# Mutating a nanobody against Bacillus subtilis TsaB

The target was the tRNA threonylcarbamoyladenosine biosynthesis protein TsaB: MTILAIDTSNYTLGIALLREDTVIAEYITYLKKNHSVRAMPAVHSLLNDCDMAPQDLSKIVVAKGPGSYTGVRIGVTLAKTLAWSLDIPISAVSSLETLAANGRHFDGLISPIFDARRGQVYTGLYQYKNGLLEQVVPDQNVMLADWLEMLKEKDRPVLFLGHDTSLHKQMIEDVLGTKGFIGTAAQHNPRPSELAFLGKEKEAADVHGLVPDYLRLAEAEAKWIESQK

The starting binder was a 120-residue nanobody (VHH): EVQLVESGGGLVQPGGSLTLSCAASGFTGIIEYMAWYRQAPGKKRELVAGVSDFGFTIYMDSVKGRFTISRDNAKNSVYLQMNSLRAEDTAVYYCAAPEESGGGIGLKYWGQGTLVTVSS

Co-folded model of the target and the binder:
Amino acid sequence: MTILAIDTSNYTLGIALLREDTVIAEYITYLKKNHSVRAMPAVHSLLNDCDMAPQDLSKIVVAKGPGSYTGVRIGVTLAKTLAWSLDIPISAVSSLETLAANGRHFDGLISPIFDARRGQVYTGLYQYKNGLLEQVVPDQNVMLADWLEMLKEKDRPVLFLGHDTSLHKQMIEDVLGTKGFIGTAAQHNPRPSELAFLGKEKEAADVHGLVPDYLRLAEAEAKWIESQK
Amino acid sequence: EVQLVESGGGLVQPGGSLTLSCAASGFTGIIEYMAWYRQAPGKKRELVAGVSDFGFTIYMDSVKGRFTISRDNAKNSVYLQMNSLRAEDTAVYYCAAPEESGGGIGLKYWGQGTLVTVSS
């Protein structure tokens, strides 16, 4: 069983190949570049480096958002294209859950965050239990201040992940003090290898029914993105 | 009613070229994905090339560098430019597209096919 994982949901471009239970290749960049011109060449390059053809793939796993509208759509469209062409199953995983997976070995709660402007974040709450990532609070768009007060009441260590944590560091420290932890630089890129593992056991999605999960978009931003089609 | 109609097949010498066309009708919007498949006598139908509405393309290894898939969204048409044709490219070529909504994995709509014969 060979799984291709694709994450284009934000500035991070992530591609991974999982053969059985082994990550045989992983490619991650964090660049302000157009994923629509980079993603498929990256997939081809990674397959070639592993002496594989697309026909060797057994399953596609894709990050479904939240994230930038265009970025999420690029990854979902690429995954659907491959699934249709190769007649193989596809599954989708939350972009927040994927990022939360980087909190492996942290003894506490994991809060992946993407900035949503105006004091808001996209986030959720996760933990590792018996080596498995479990959702404690569902993914949502929420005022960061309200989210942090809820976390303060739990009185547990909380690890915050994502590049946008830099925008919110001061408030996290002010509310949670020594219970609030910010991930290291290496933990802020969602890992497509973790995406592959999370999607490995998920049921195959209906390819037609697979749509990006945007949670919430600003109306003007959504209208602008639609006009670029 | 959705229809896919292929054209452009014929007899050609090895090393020659052909352009296949597929016109789609009955779809309500832009078709997300269109593909060419082929079936040689006694063989299974196989993917030749596919293209998405974003322009993502995929090719079989045996045709890469020789065949080019393209599409015209305004006409809901897909094309296959076949160059440097070989005897093993002899097959009936089919245009295919997925269901517009619902359904499972796979392609629902198929044309009747156009025959390509490569012989000296």

Numbering runs sequentially along each chain and follows no antibody scheme. All structures and binding effects were computed, and none was measured.

The modelled site was largely helical. Target W84 lay against binder E32 and Y33 of CDR1 and P98 and L107 of CDR3. CDR2 covered a patch around target M40, T77 and L78, while binder E32 and D53 formed salt bridges with target K80 and R73, respectively.

Each round mutated the parent sequence, meaning the best nanobody so far.

## Round 1: G102S/G106Y

In CDR3, G102 had grazed target D206 and H208, and G106 had grazed W84 and D87. The pair came out behind in the prediction. No reliable pose emerged, though the loop may have needed glycine's flexibility at 102.

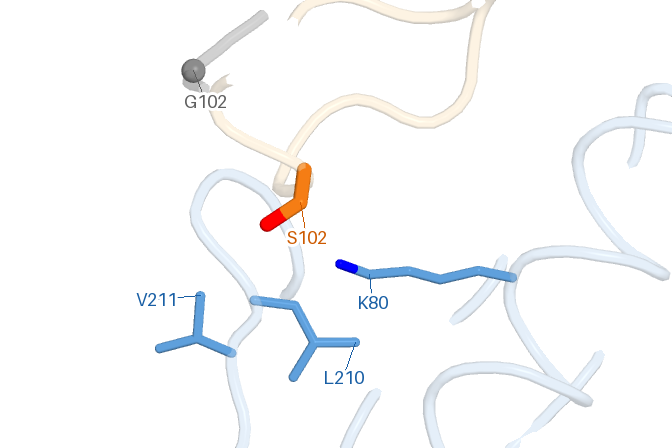
G102S near target K80, L210 and V211 (blue), with the old side chain gray, the new one orange and the old binder overlaid on the new pose. Dashes in these pictures mark polar contacts in a single prediction; some don't hold up in repeat predictions, and the text doesn't count them.

## Round 2: G103S/G106Y/K108R

These CDR3 mutations replaced G103, which brushed target D206; G106, near W84 and D87; and K108, which had no lasting contact. Predicted binding was essentially unchanged, and the parent sequence stayed.

S103 formed a backbone hydrogen bond with target G209, Y106 only skimmed W84, and R108 found no partner. Binder Y37 and I105 gained hydrogen bonds to W84, but E99 lost its bond to target H208 and CDR2 lost some packing. Gains and losses may have cancelled.

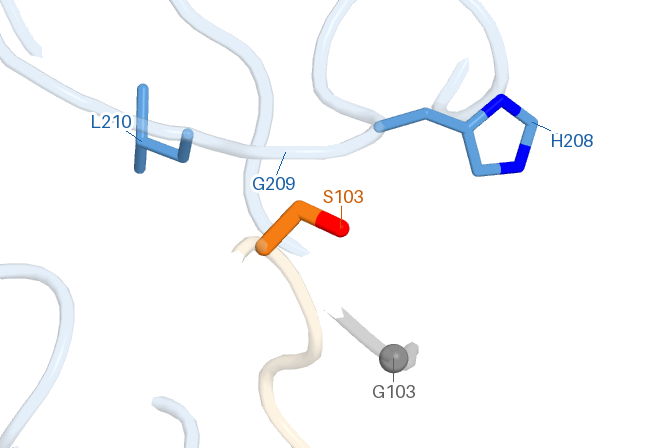
G103S beside target H208, G209 and L210, with the old binder overlaid on the new pose.

## Round 3: S52H/Y59N/E100K

In CDR2, S52 had rested against target T81 and Y59 had brushed Q55, while CDR3's E100 lightly touched H208. The predicted effect was negative, with an uncertain pose. Histidine may have been too bulky beside T81.

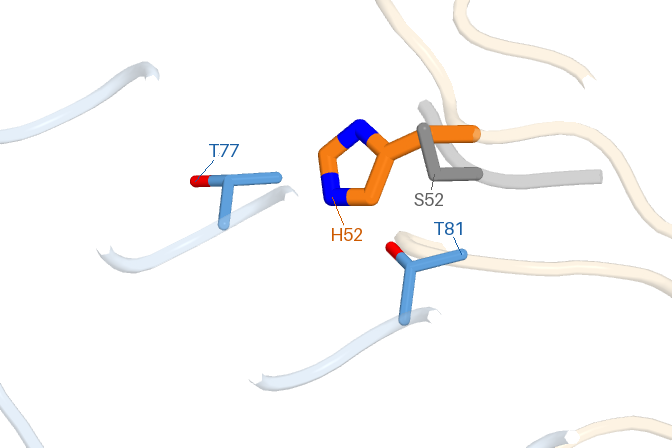
S52H beside target T77 and T81.

## Round 4: Y33G/F56Y/E99Q

Y33 had contacted target T81, W84 and S85, hydrogen-bonding to the last. CDR2's F56 had covered target S36, M40, T77 and L78, and E99's backbone had bonded to H208.

The mutant was predicted to bind more weakly and could not be placed reliably. Losing the Y33 ring was a plausible cause, as was adding a hydroxyl to the largely nonpolar patch under F56.

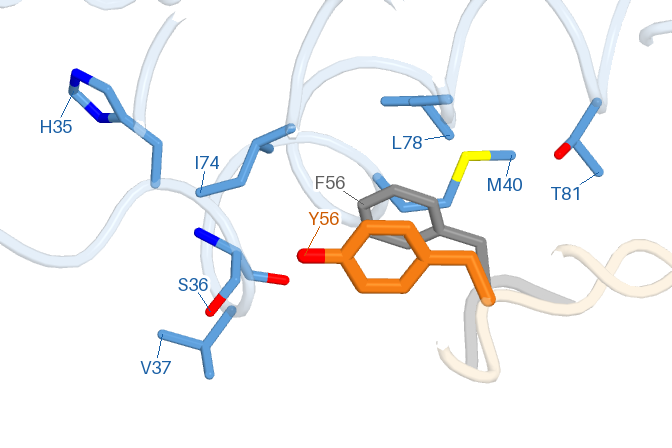
F56Y among target S36, M40, I74 and L78.

## Round 5: Y33V/T57K/S101T

Y33 had spanned target T81, W84 and S85, whereas CDR2's T57 only grazed M40 and H44, and CDR3's S101 grazed H208. These mutations were predicted to weaken binding and gave no dependable pose. Valine, like glycine, lacks tyrosine's ring and hydroxyl, which could explain both this round and the previous one.

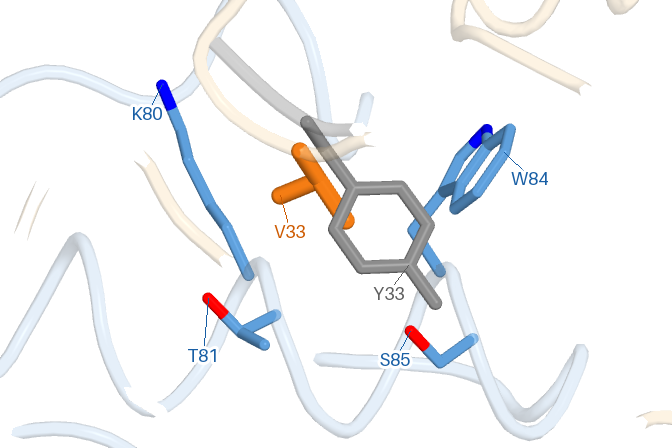
Y33V beside target T81, W84 and S85.

## Round 6: T57L/P98M/G103N

P98 had leaned on target W84, with T57 near M40 and H44 and G103 near D206. The variant fell behind in the prediction, its placement unresolved. Replacing both a proline and a glycine might have reshaped CDR3.

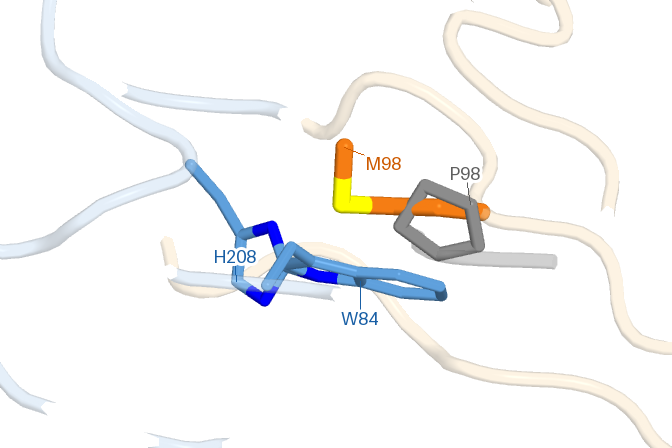
P98M beside target W84 and H208.

## Round 7: P98L/I105W/G106I

Within CDR3, P98 had met target W84, I105 had lain against P89 and V207, and G106 had skimmed W84 and D87. Weaker binding was predicted, without a trustworthy pose. The larger side chains together may have crowded the loop.

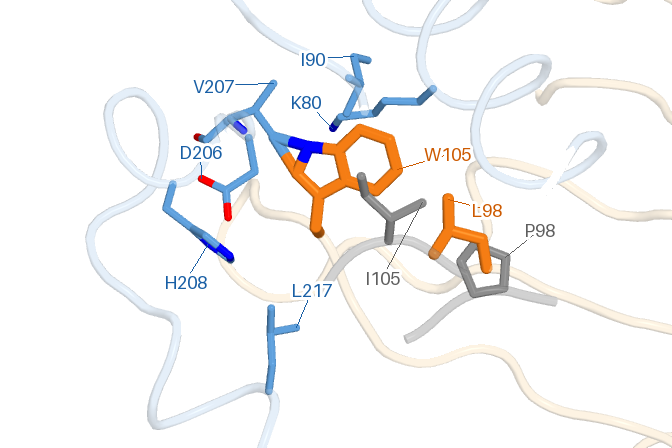
I105W/P98L near target I90, V207 and H208, with the old binder overlaid on the new pose.

## Round 8: F54L/G106Y

CDR2's F54 had contacted target R73, I74 and T77, while G106 lay at the edge of W84 and D87. This pair came out ahead in the prediction and entered the parent sequence.

L54 kept R73 and T77 but lost I74, Y106 merely brushed W84, and binder I58 lost target P54. These contacts did not explain the gain. Leucine may have fitted the helix surface more easily, but neither mutation was tested alone.

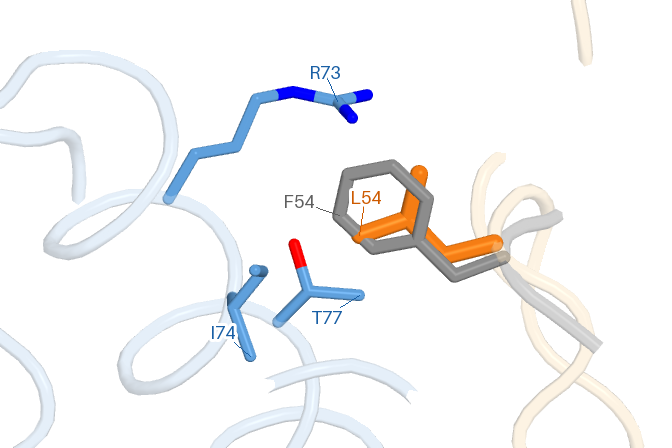
F54L beside target R73, I74 and T77.

## Round 9: P98V/S101T/L107R

P98 and L107 had both rested on target W84, and S101 had grazed H208. The mutant was predicted to bind more tightly and became the parent sequence.

The pose shifted. V98 still met W84, while T101 and R107 had no stable contacts. The inherited Y106 now lay against W84 and hydrogen-bonded to target K80, so the benefit may have come indirectly, from engaging this tyrosine.

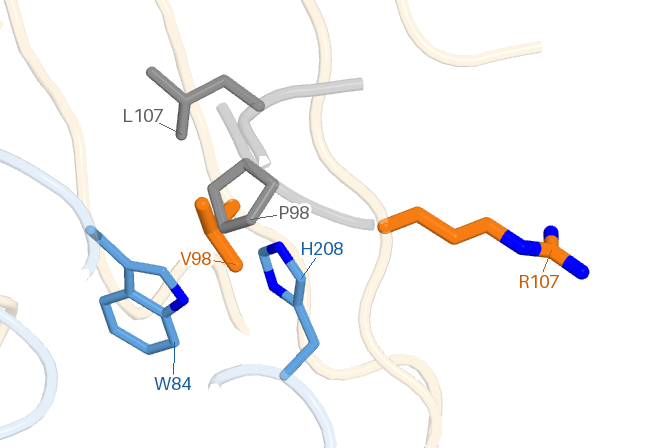
P98V/L107R near target W84 and H208.

## Round 10: L54R/I58F/Y106H

L54 had touched target R73 and T77, CDR2's I58 had touched S85 and L86, and Y106 had engaged K80 and W84. The predicted effect was strongly negative, leaving no credible pose. Repulsion between R54 and target R73, crowding at 58 or loss of the tyrosine contacts could each have contributed.

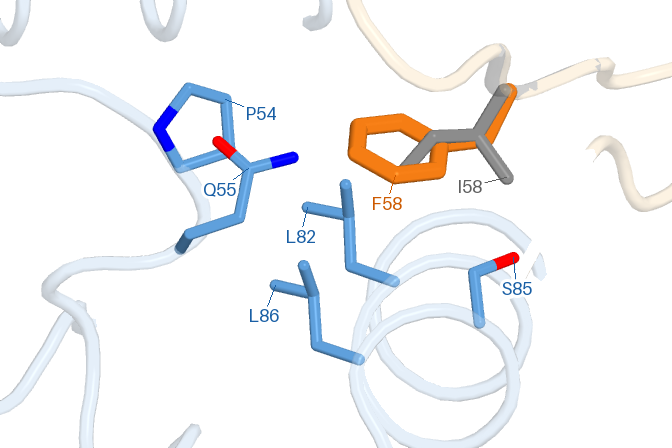
I58F near target P54, L82, S85 and L86, with the old binder overlaid on the new pose.

## Round 11: I58W/V98Y

I58 had sat against target S85 and L86, and V98 against W84. The pair came out far behind in the prediction.

Both rings kept those contacts, with W58 also reaching target P54 and Y98 reaching H208. Elsewhere, gains included a salt bridge from binder E32 to R73, but binder E32, Y33 and F56 lost packing against W84, S85 and I74, respectively. The added bulk probably disturbed the central fit more than the new contacts could repay.

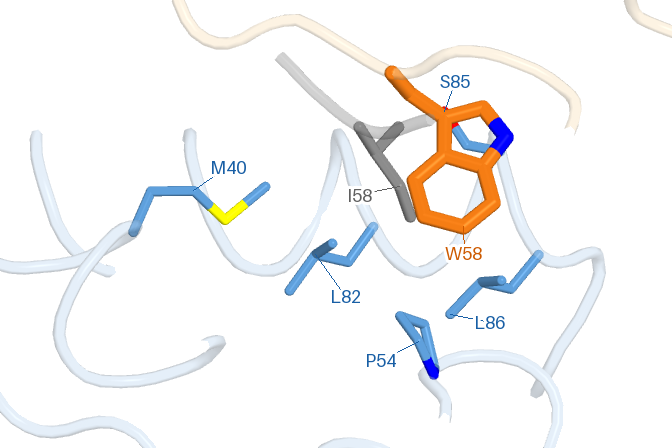
I58W among target P54, L82, S85 and L86.

## Round 12: S52T/F56M/Y106M

S52 had skimmed target T77 and T81; F56 had covered S36, I74, T77 and L78; and Y106 had held K80 and W84. Much weaker binding was predicted, with no settled pose. Flexible methionines may have been poor substitutes for flat rings.

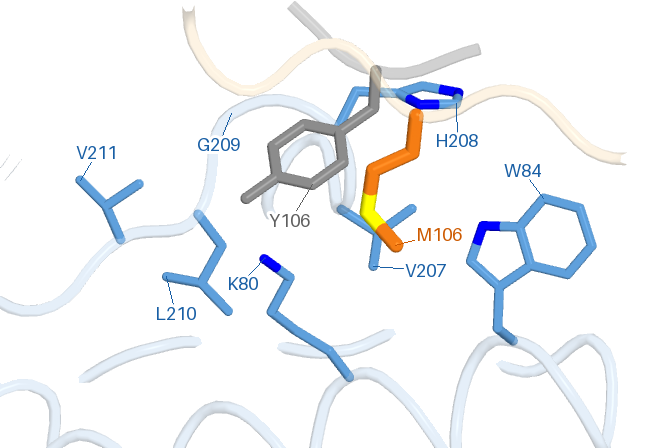
Y106M near target K80 and W84.

## Round 13: E32S/D53W/T57K

E32 had lain against target W84, D53 had paired with R73, and T57 had brushed M40 and H44. The mutations were predicted to weaken binding greatly, and the pose was uncertain. Removing acidic residues and adding lysine probably suited the basic target residues R73 and K80 poorly.

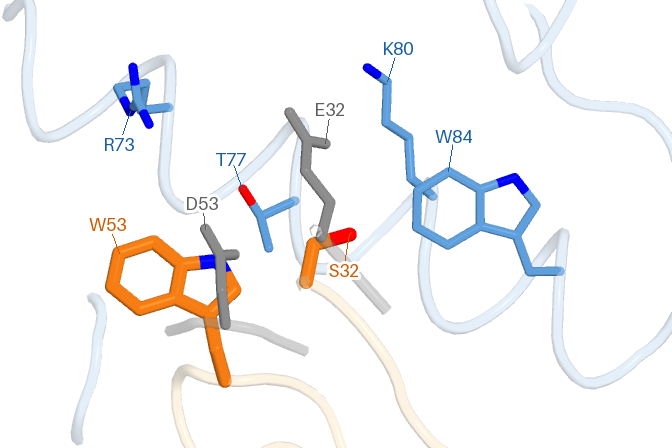
E32S/D53W near target R73, K80 and W84.

## Round 14: G50R/S52Q

Both CDR2 residues had made only light contact, G50 with target S85 and S52 with T77 and T81. The prediction put this variant far behind and offered no reliable placement. These positions may have had little room for long side chains.

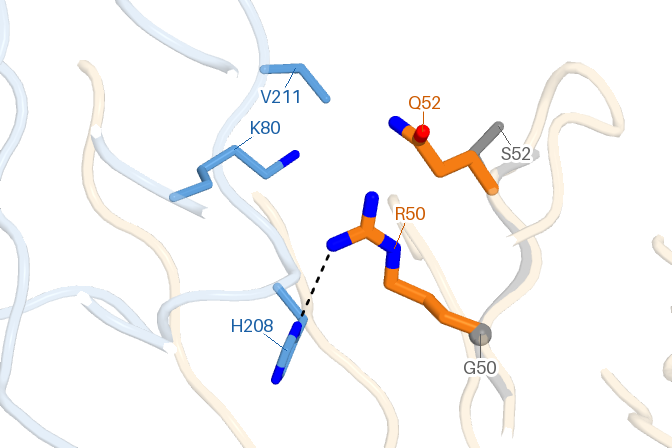
G50R/S52Q with target K80, H208 and V211, the old binder overlaid on the new pose.

## Round 15: T57A/E99S/K108R

T57 had grazed target M40 and H44, E99 no longer had a stable contact, and K108 had brushed W84. The set was predicted to strengthen binding and was kept.

A57 and S99 gained no contacts, but R108 hydrogen-bonded to the backbone of W84, a role suited to arginine's guanidinium group. That bond may have helped, although it was not isolated. The same mutation found no partner in round 2, suggesting that the surrounding loop mattered.

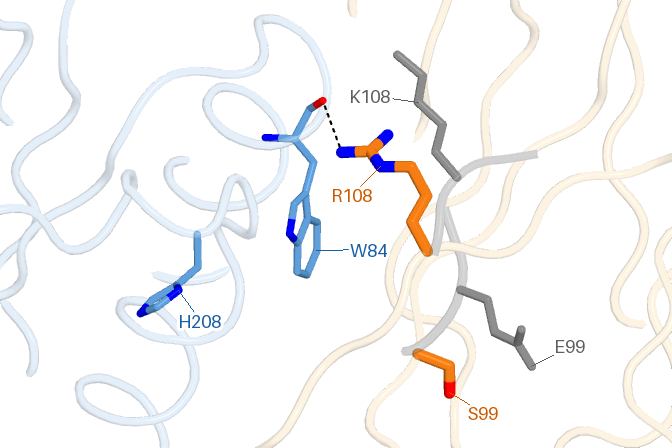
K108R/E99S near target W84 and H208.

## The resulting design

The best design came from round 15 and carried F54L/T57A/P98V/E99S/S101T/G106Y/L107R/K108R. It was predicted to bind far more tightly than the start, with a confidently modelled interface.

Its sequence was: EVQLVESGGGLVQPGGSLTLSCAASGFTGIIEYMAWYRQAPGKKRELVAGVSDLGFAIYMDSVKGRFTISRDNAKNSVYLQMNSLRAEDTAVYYCAAVSETGGGIYRRYWGQGTLVTVSS

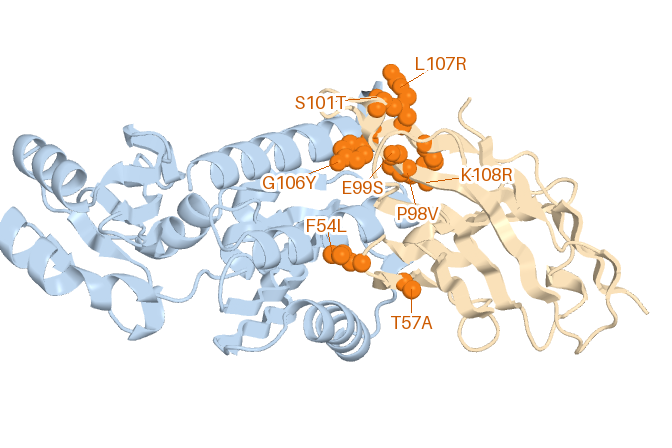
The final complex, with the target pale blue, the binder pale orange and the mutated side chains as orange spheres.

## What TsaB wanted from a binder

Because mutations always came in groups, preferences at single positions remain inferences. The predictions favored surrounding target W84 with tyrosines at binder positions 33 and 106, a compact residue such as valine at 98, and an arginine at 108 able to reach its backbone. They also favored acidic residues at 32 and 53 opposite target K80 and R73, and a nonpolar CDR2 face of L54, F56 and I58.

They disfavored combinations that enlarged binder positions 50 or 52, put aromatic bulk at 58 or large side chains at 98, removed the rings at 33 or 56, replaced Y106, or brought positive charge toward target R73.